# Sequence variants of a minibinder against a bacterial transposase zinc-binding domain-containing protein

The target was a transposase zinc-binding domain-containing protein from bacteria.

Target sequence: MATLLELEEMVRRHKEGEDPFELAIEKWVRIRDFLKRKADPDRYRQAFQCGSTKIIFCLDYKDHCPFCPLEKICFDGQSLYYQIMRSLQVYSLAGALLPREPLIELIESYIRDLHGYRDEWLKKSH

Starting binder sequence: MKLTKDEVILIFDVLAEWKEYYKKKFGNDEEIDAYFKSLMMPVAEYAIDSDGDILAYMYRLIN

In silico complex, binder last:
């Protein structure tokens, strides 16, 4: 299903036992698939809003981001996350002039990074 | 399509970031430079008040 993952659904599924990393990864997988199916200014804006929405870690560590396993990414303006977010903004303005594939490749690279961060997080938790 | 000067500058800045990312990944290549110039040129044409400052800024980013 190529719909965007909403925070309310993430919260519900986390309470049912899904881990926060898997939900964060699914969010970005759905963003990728949402833009692959069809892309226009409205869809780029929706993807931007979804990408900026809090994840379960944000809710759990609200007062203390240094404990979040993704803290370095969120506070690094040169991270792939922020490169993707700036790109989504650009595509909402001028996506008709730009090929879609480079943006999709950036998102796929970020998904791979998230899988790697999850593997590290799981090892440290045990 | 109509773009403000600030919107054009934002687009150029992001395209320049992509160009540097691709050059780091694949090495410096005239094809990469030409490709990103080909993306930037039409954007300048859609600016509401395109002027020499926009073209000068684009030139700085390409070089």

However plausible, the structures and binding effects described here were computed, not measured.

(1) The first variant introduced L3M and E7A into the starting binder. The binder's Leu3, in the N-terminal loop, had grazed target Leu93, and its Glu7, in helix 1, had rested against the same residue. After these mutations, the binder was predicted to bind more loosely. It could not be placed reliably on the target, although alanine may have been too short to cover Leu93.

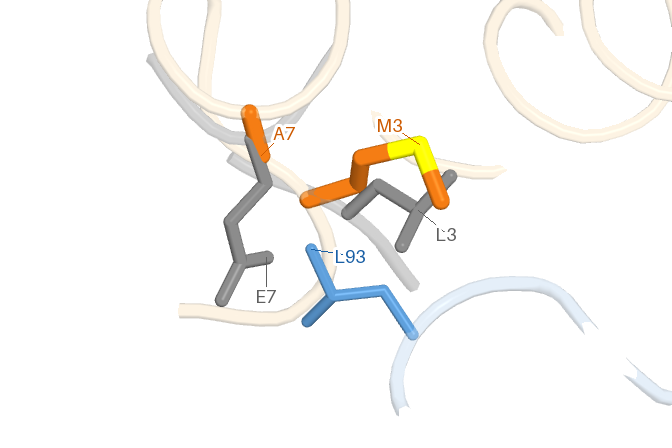
L3M and E7A near target Leu93, with old side chains in gray, new ones in orange and target residues in blue. These views use one predicted model apiece and draw its polar contacts as dashes; the text follows the consensus of the predictions, so the two can differ.

(2) L3K was paired with L39F, in helix 2. Leu3 had lain at the edge of target Leu93, and Leu39 against target Leu98 and Pro99. Predicted binding deteriorated versus the parent sequence, still the starting design. No dependable pose emerged; the larger ring may have fitted poorly, or the lysine may have been ill suited to a nonpolar neighbor.

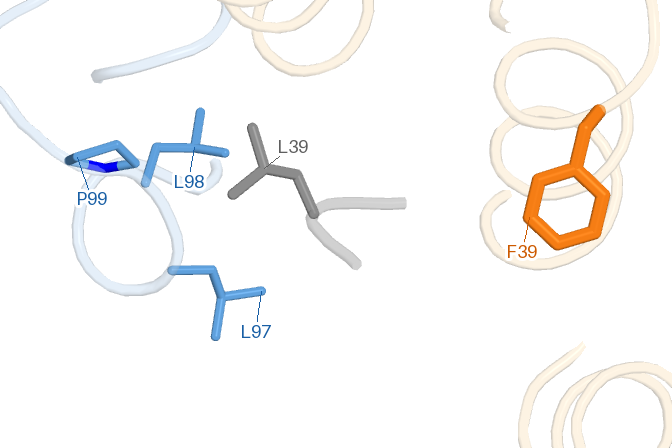
L39F, overlaid on the parent's pose, with target Leu97, Leu98 and Pro99.

(3) L10K and L15Y replaced two leucines of helix 1, the first contacting target Gln89 and the second just reaching target Leu98. With both installed, the variant was expected to be an inferior binder. Its placement was uncertain, leaving the added positive charge and the bulk of tyrosine as untested explanations.

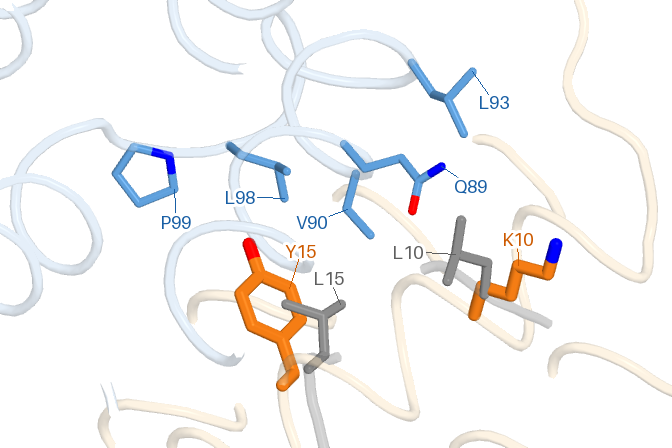
L10K and L15Y with target Gln89, Val90, Leu93, Leu98 and Pro99.

(4) E7D shortened the glutamate lying on target Leu93, while I11T altered the helix 1 isoleucine seated on target Val90 and Ala94. After the two mutations, modelled binding was looser, and no clear binding mode was found. Both changes removed hydrocarbon and brought polar atoms nearer the backbone, which probably suited this hydrophobic patch poorly.

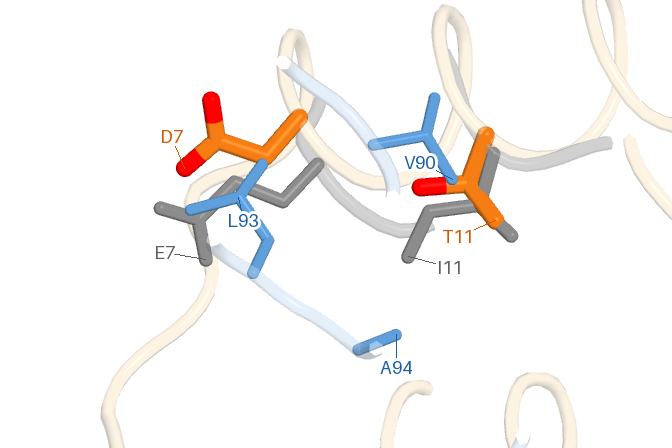
I11T and E7D with target Val90, Leu93 and Ala94.

(5) I11K was combined with Y21H, farther along helix 1. Ile11 had contacted target Val90 and Ala94, and Tyr21 had covered target Leu106. Computed binding declined relative to the parent sequence. The new contacts could not be assigned, but burying a lysine among nonpolar residues would be costly, and histidine offers less surface than tyrosine.

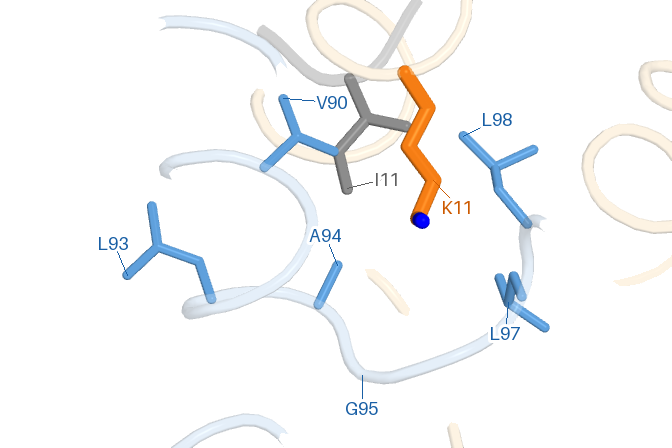
I11K with target Val90, Leu93, Ala94, Leu97 and Leu98.

(6) F26Y, in helix 1, and P42K, in helix 2, changed residues that had made no consistent contact with the target. With these installed, the variant was predicted to be a superior binder, and it became the parent sequence. Tyr26 lay against target Glu105 and hydrogen-bonded to it, and the binder's Lys25 gained a salt bridge to the same glutamate. Lys42 leaned on target Leu97 and hydrogen-bonded to its backbone. Each mutation supplied a donor that the old side chain lacked, so either or both may have produced the gain.

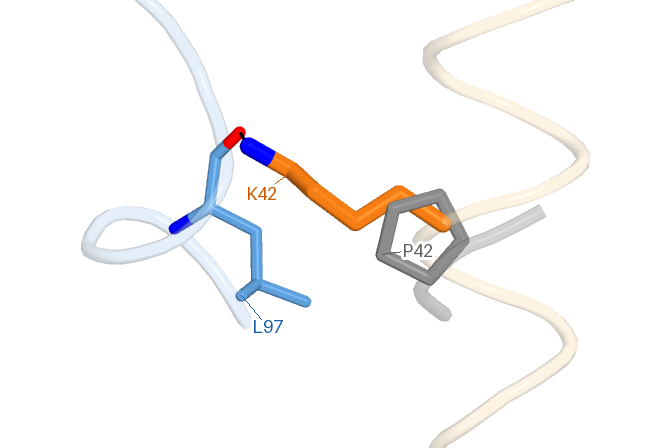
P42K beside target Leu97.

(7) L3M and E17W were made in the new parent. Leu3 had brushed target Leu93; Glu17, in helix 1, had formed a salt bridge with target Arg86 and met target Gln83 through packing and a backbone hydrogen bond. After the mutations, the binder was expected to bind less tightly. Met3 only skimmed target Leu93 and Ala94, while Trp17 contacted target Gln83 and Leu106 but gave up the salt bridge, a likely cost. The hydrogen bonds from binder Tyr26 and Lys42 also disappeared, as did the contact between binder Met1 and target Leu97.

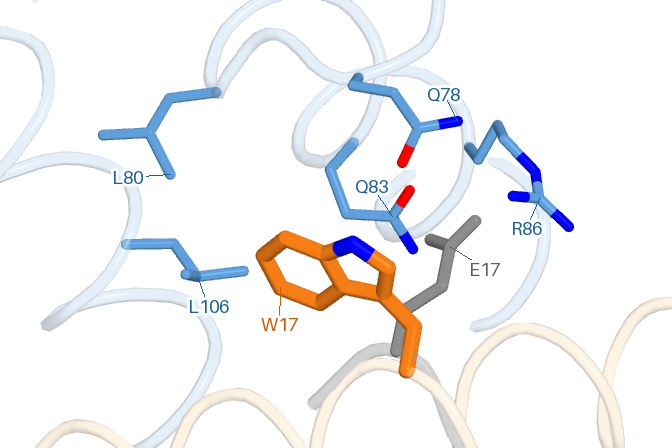
E17W with target Gln78, Leu80, Gln83, Arg86 and Leu106.

(8) E17D and K25R each preserved a charge in helix 1. Glu17 had paired with target Arg86, and Lys25 with target Glu105, close to the like charge of target Arg112. Predicted binding worsened versus the parent sequence. Asp17 kept the contacts of the glutamate, whereas Arg25 exchanged its salt bridge for a hydrogen bond to target Ser109 and remained near Arg112. This suggested that the charge at position 25 was poorly tolerated without its acidic partner.

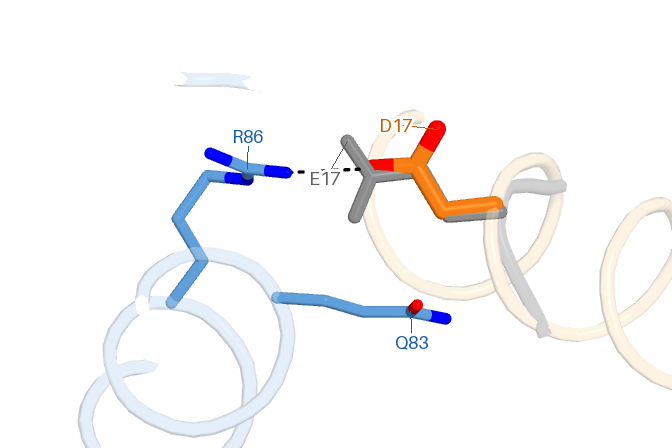
E17D with target Gln83 and Arg86.

(9) W18K was accompanied by I62L, at a helix 3 position without stable target contact. Trp18, in helix 1, had hydrogen-bonded to target Ser87 and nestled among target Tyr91, Pro102, Leu103 and Leu106. With both mutations installed, the variant was modelled as a far inferior binder. It adopted no convincing pose, most plausibly because a charge had entered a largely hydrophobic site.

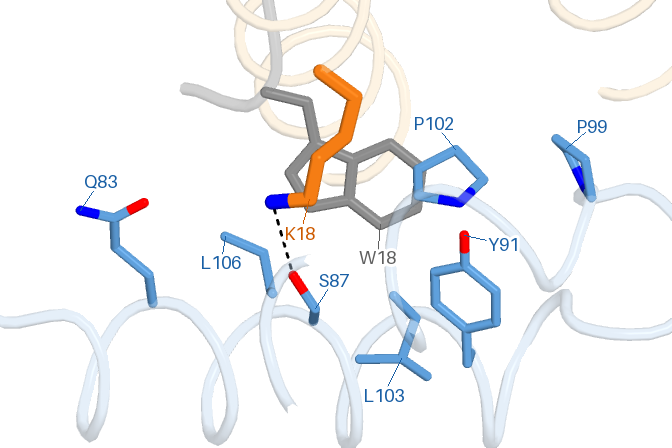
W18K with target Ser87, Tyr91, Pro102, Leu103 and Leu106.

(10) I11V and W18V shrank the isoleucine on target Val90 and the tryptophan lying among target Ser87, Tyr91 and Pro102. After these mutations, the binder was predicted to bind about as before, and the parent sequence was retained. Val11 still reached Val90, and Val18 touched target Leu98 and Pro102. Binder Leu15, Tyr21 and Tyr22 gained contacts with target Leu98, Pro102 and Pro99, respectively. The Glu17 salt bridge was lost, along with the contacts of Met1 with target Leu97 and of Tyr21 with target Leu106. Repacking apparently compensated for the missing ring.

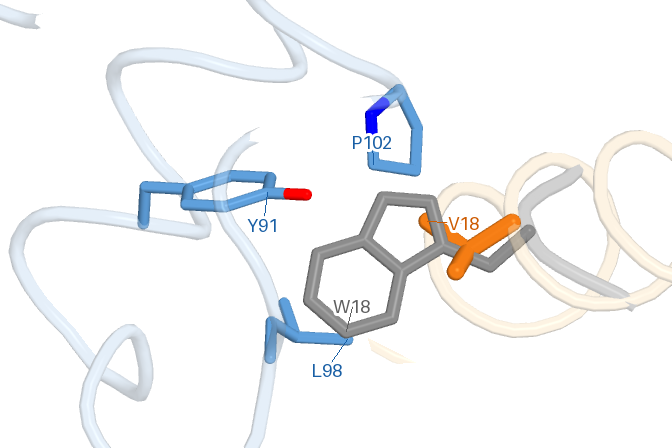
W18V with target Tyr91, Leu98 and Pro102, the parent binder overlaid on the new pose.

(11) V14S and Y22W both fell in helix 1. Val14 had sat against target Arg86, Ser87 and Val90, while Tyr22 had touched target Pro102 and hydrogen-bonded to target Glu105. Computed binding deteriorated sharply versus the parent sequence, and no reliable complex was obtained. The loss of valine's nonpolar surface, of tyrosine's hydroxyl, or of both could have been responsible.

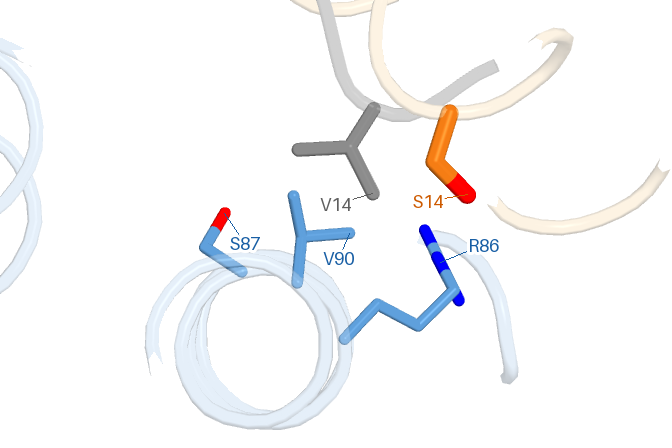
V14S with target Arg86, Ser87 and Val90.

(12) E7V replaced the glutamate on target Leu93, and Y46M the helix 2 tyrosine on target Leu97. With the pair installed, the variant was expected to be a much poorer binder. Its position on the target was unresolved. Valine may have lacked the reach of glutamate, and flexible methionine may have substituted poorly for a flat ring.

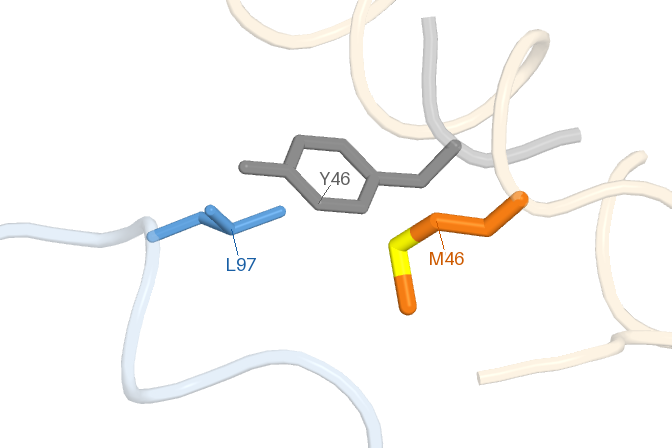
Y46M beside target Leu97.

(13) I11M lengthened the residue facing target Val90, and K25G removed the side chain paired with target Glu105. After these mutations, predicted binding was far looser. No trustworthy pose showed why, but glycine cannot form a salt bridge and tends to destabilize helices, and methionine may have fitted less neatly than isoleucine.

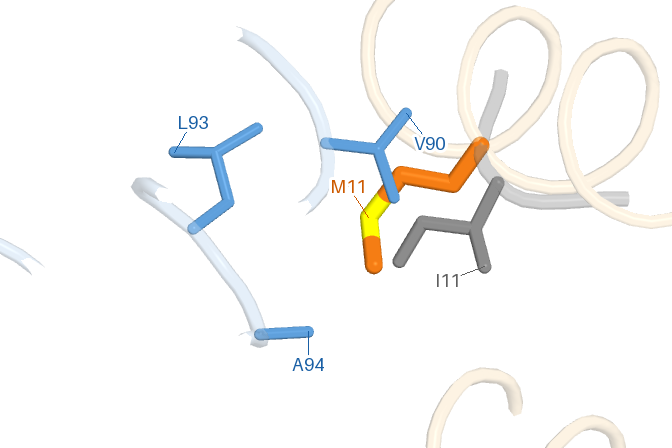
I11M with target Val90, Leu93 and Ala94.

(14) I11L was tested with K42M. Ile11 had contacted target Val90, and Lys42 had hydrogen-bonded to the backbone of target Leu97. Modelled binding fell steeply relative to the parent sequence, without a well-defined pose. Methionine lacks the amino group of lysine, which may explain the decline. Position 11 may also have preferred a nonpolar, beta-branched residue, since valine had been tolerated there.

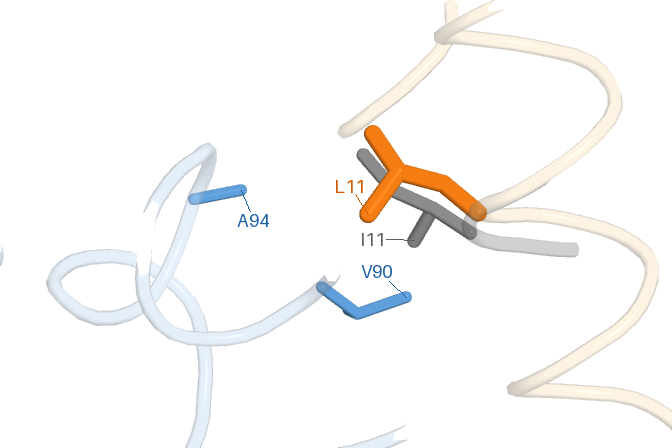
I11L with target Val90 and Ala94.

(15) L10E and W18Q placed polar residues in helix 1. Leu10 had contacted target Gln89 and Val90, and Trp18 had engaged target Ser87, Tyr91, Pro102, Leu103 and Leu106. With both installed, the variant was predicted to be a far superior binder, and it became the parent sequence. Glu10 rested on Val90, while Gln18 hydrogen-bonded to Tyr91 and touched Pro102. Binder Leu15 and Tyr22 gained packing against target Leu98 and Glu105, respectively. A smaller, neutral residue at position 18 may have let the helix settle, and Glu10 may have complemented the charge of target Arg86, although no salt bridge between them appeared. Neither mutation was tested alone.

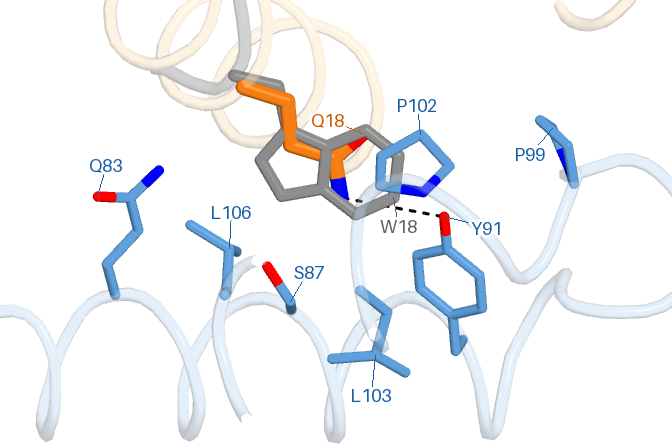
W18Q with target Ser87, Tyr91, Pro102, Leu103 and Leu106.

(16) L3K and E10N were introduced into this parent, in which Leu3 lay against target Leu93 and Glu10 against target Val90. After the mutations, the binder was expected to bind much more loosely. Lys3 hydrogen-bonded to the backbone of Leu93, Asn10 scarcely reached Val90, and binder Lys25 gained a hydrogen bond to target Ser109. However, binder Met1 and Ile11 lost contact with target Leu97 and Leu93, respectively, and Tyr22 lost its hydrogen bond to target Glu105. These losses apparently outweighed the new polar contacts.

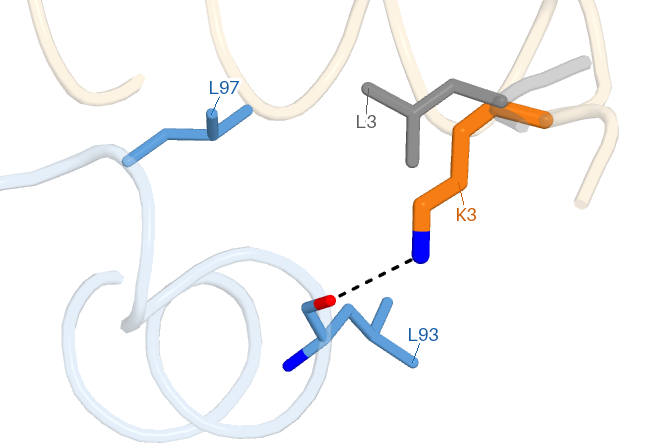
L3K with target Leu93 and Leu97.

(17) L15K changed the leucine resting on target Leu98, and K25T the lysine bridging to target Glu105. Predicted binding deteriorated greatly versus the parent sequence. The binder could not be positioned with confidence, but a charge beside Leu98 and the removal of a salt bridge were both plausible causes.

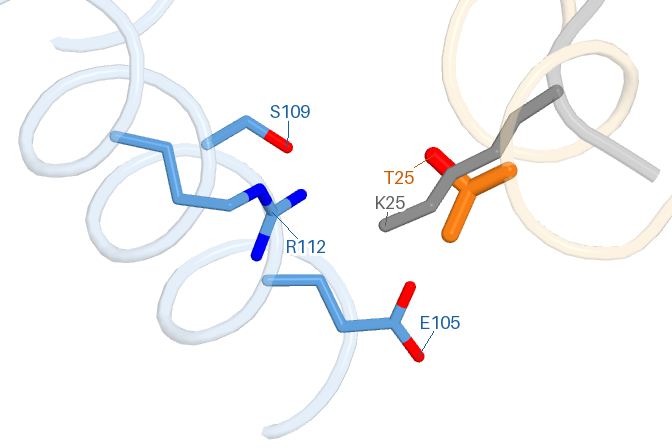
K25T, overlaid on the parent's pose, with target Glu105, Ser109 and Arg112.

(18) Y35W and K42A both lay in helix 2. Tyr35 had lightly touched target Pro99 and Pro102, and Lys42 had held target Leu97 through packing and a hydrogen bond. With these installed, the variant was computed to be a far inferior binder. Trp35 settled against both prolines, but Ala42 hardly reached Leu97, and binder Met1 and Ile11 lost their respective contacts with target Leu97 and Leu93. The larger ring apparently could not offset the losses around Leu97.

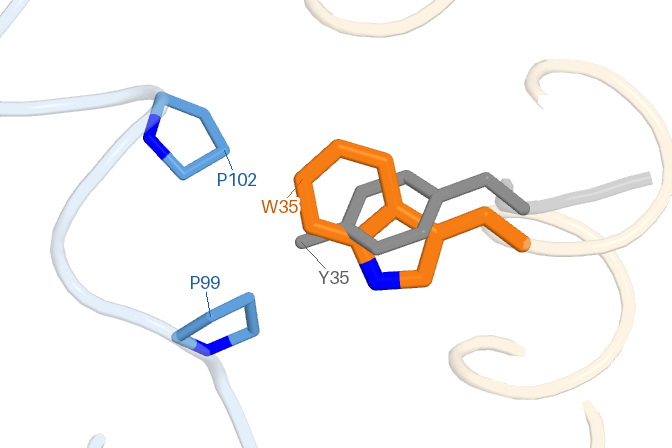
Y35W with target Pro99 and Pro102.

The best design overall was variant 15, which carried L10E, W18Q, F26Y and P42K. It was predicted to bind far better than the starting design, and its interface was modelled with confidence.

Final binder sequence: MKLTKDEVIEIFDVLAEQKEYYKKKYGNDEEIDAYFKSLMMKVAEYAIDSDGDILAYMYRLIN

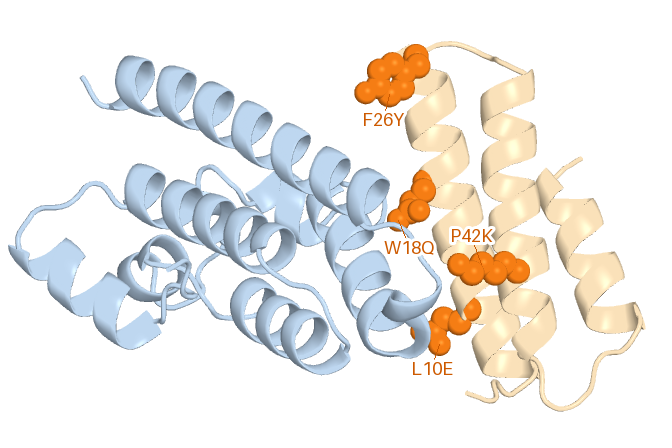
The final complex, with the target in pale blue, the binder in pale orange and the side chains of L10E, W18Q, F26Y and P42K as orange spheres.

Because mutations were made in pairs, preferences at single positions remained inferences. The predictions favored a binder that covered the target's hydrophobic stretch from Val90 to Pro99 with nonpolar side chains: Met1 and Leu3 in the loop, Ile11, Val14 and Leu15 in helix 1, and Leu39 and the ring of Tyr46 in helix 2. Glutamates at binder positions 7 and 10 also packed against this stretch. At position 18, a neutral glutamine able to hydrogen-bond to target Tyr91 was favored, and a large ring appeared unnecessary.

Around this core, the predictions favored matched polar contacts: binder Glu17 with target Arg86, binder Tyr21 with target Ser109, binder Tyr22, Lys25 and Tyr26 with target Glu105, and binder Lys42 with the backbone of target Leu97. They disfavored variants that placed lysine at binder positions 3, 10, 11, 15 or 18, made positions 11 or 14 polar, shortened Glu7, or replaced Glu17, Lys25 or Lys42.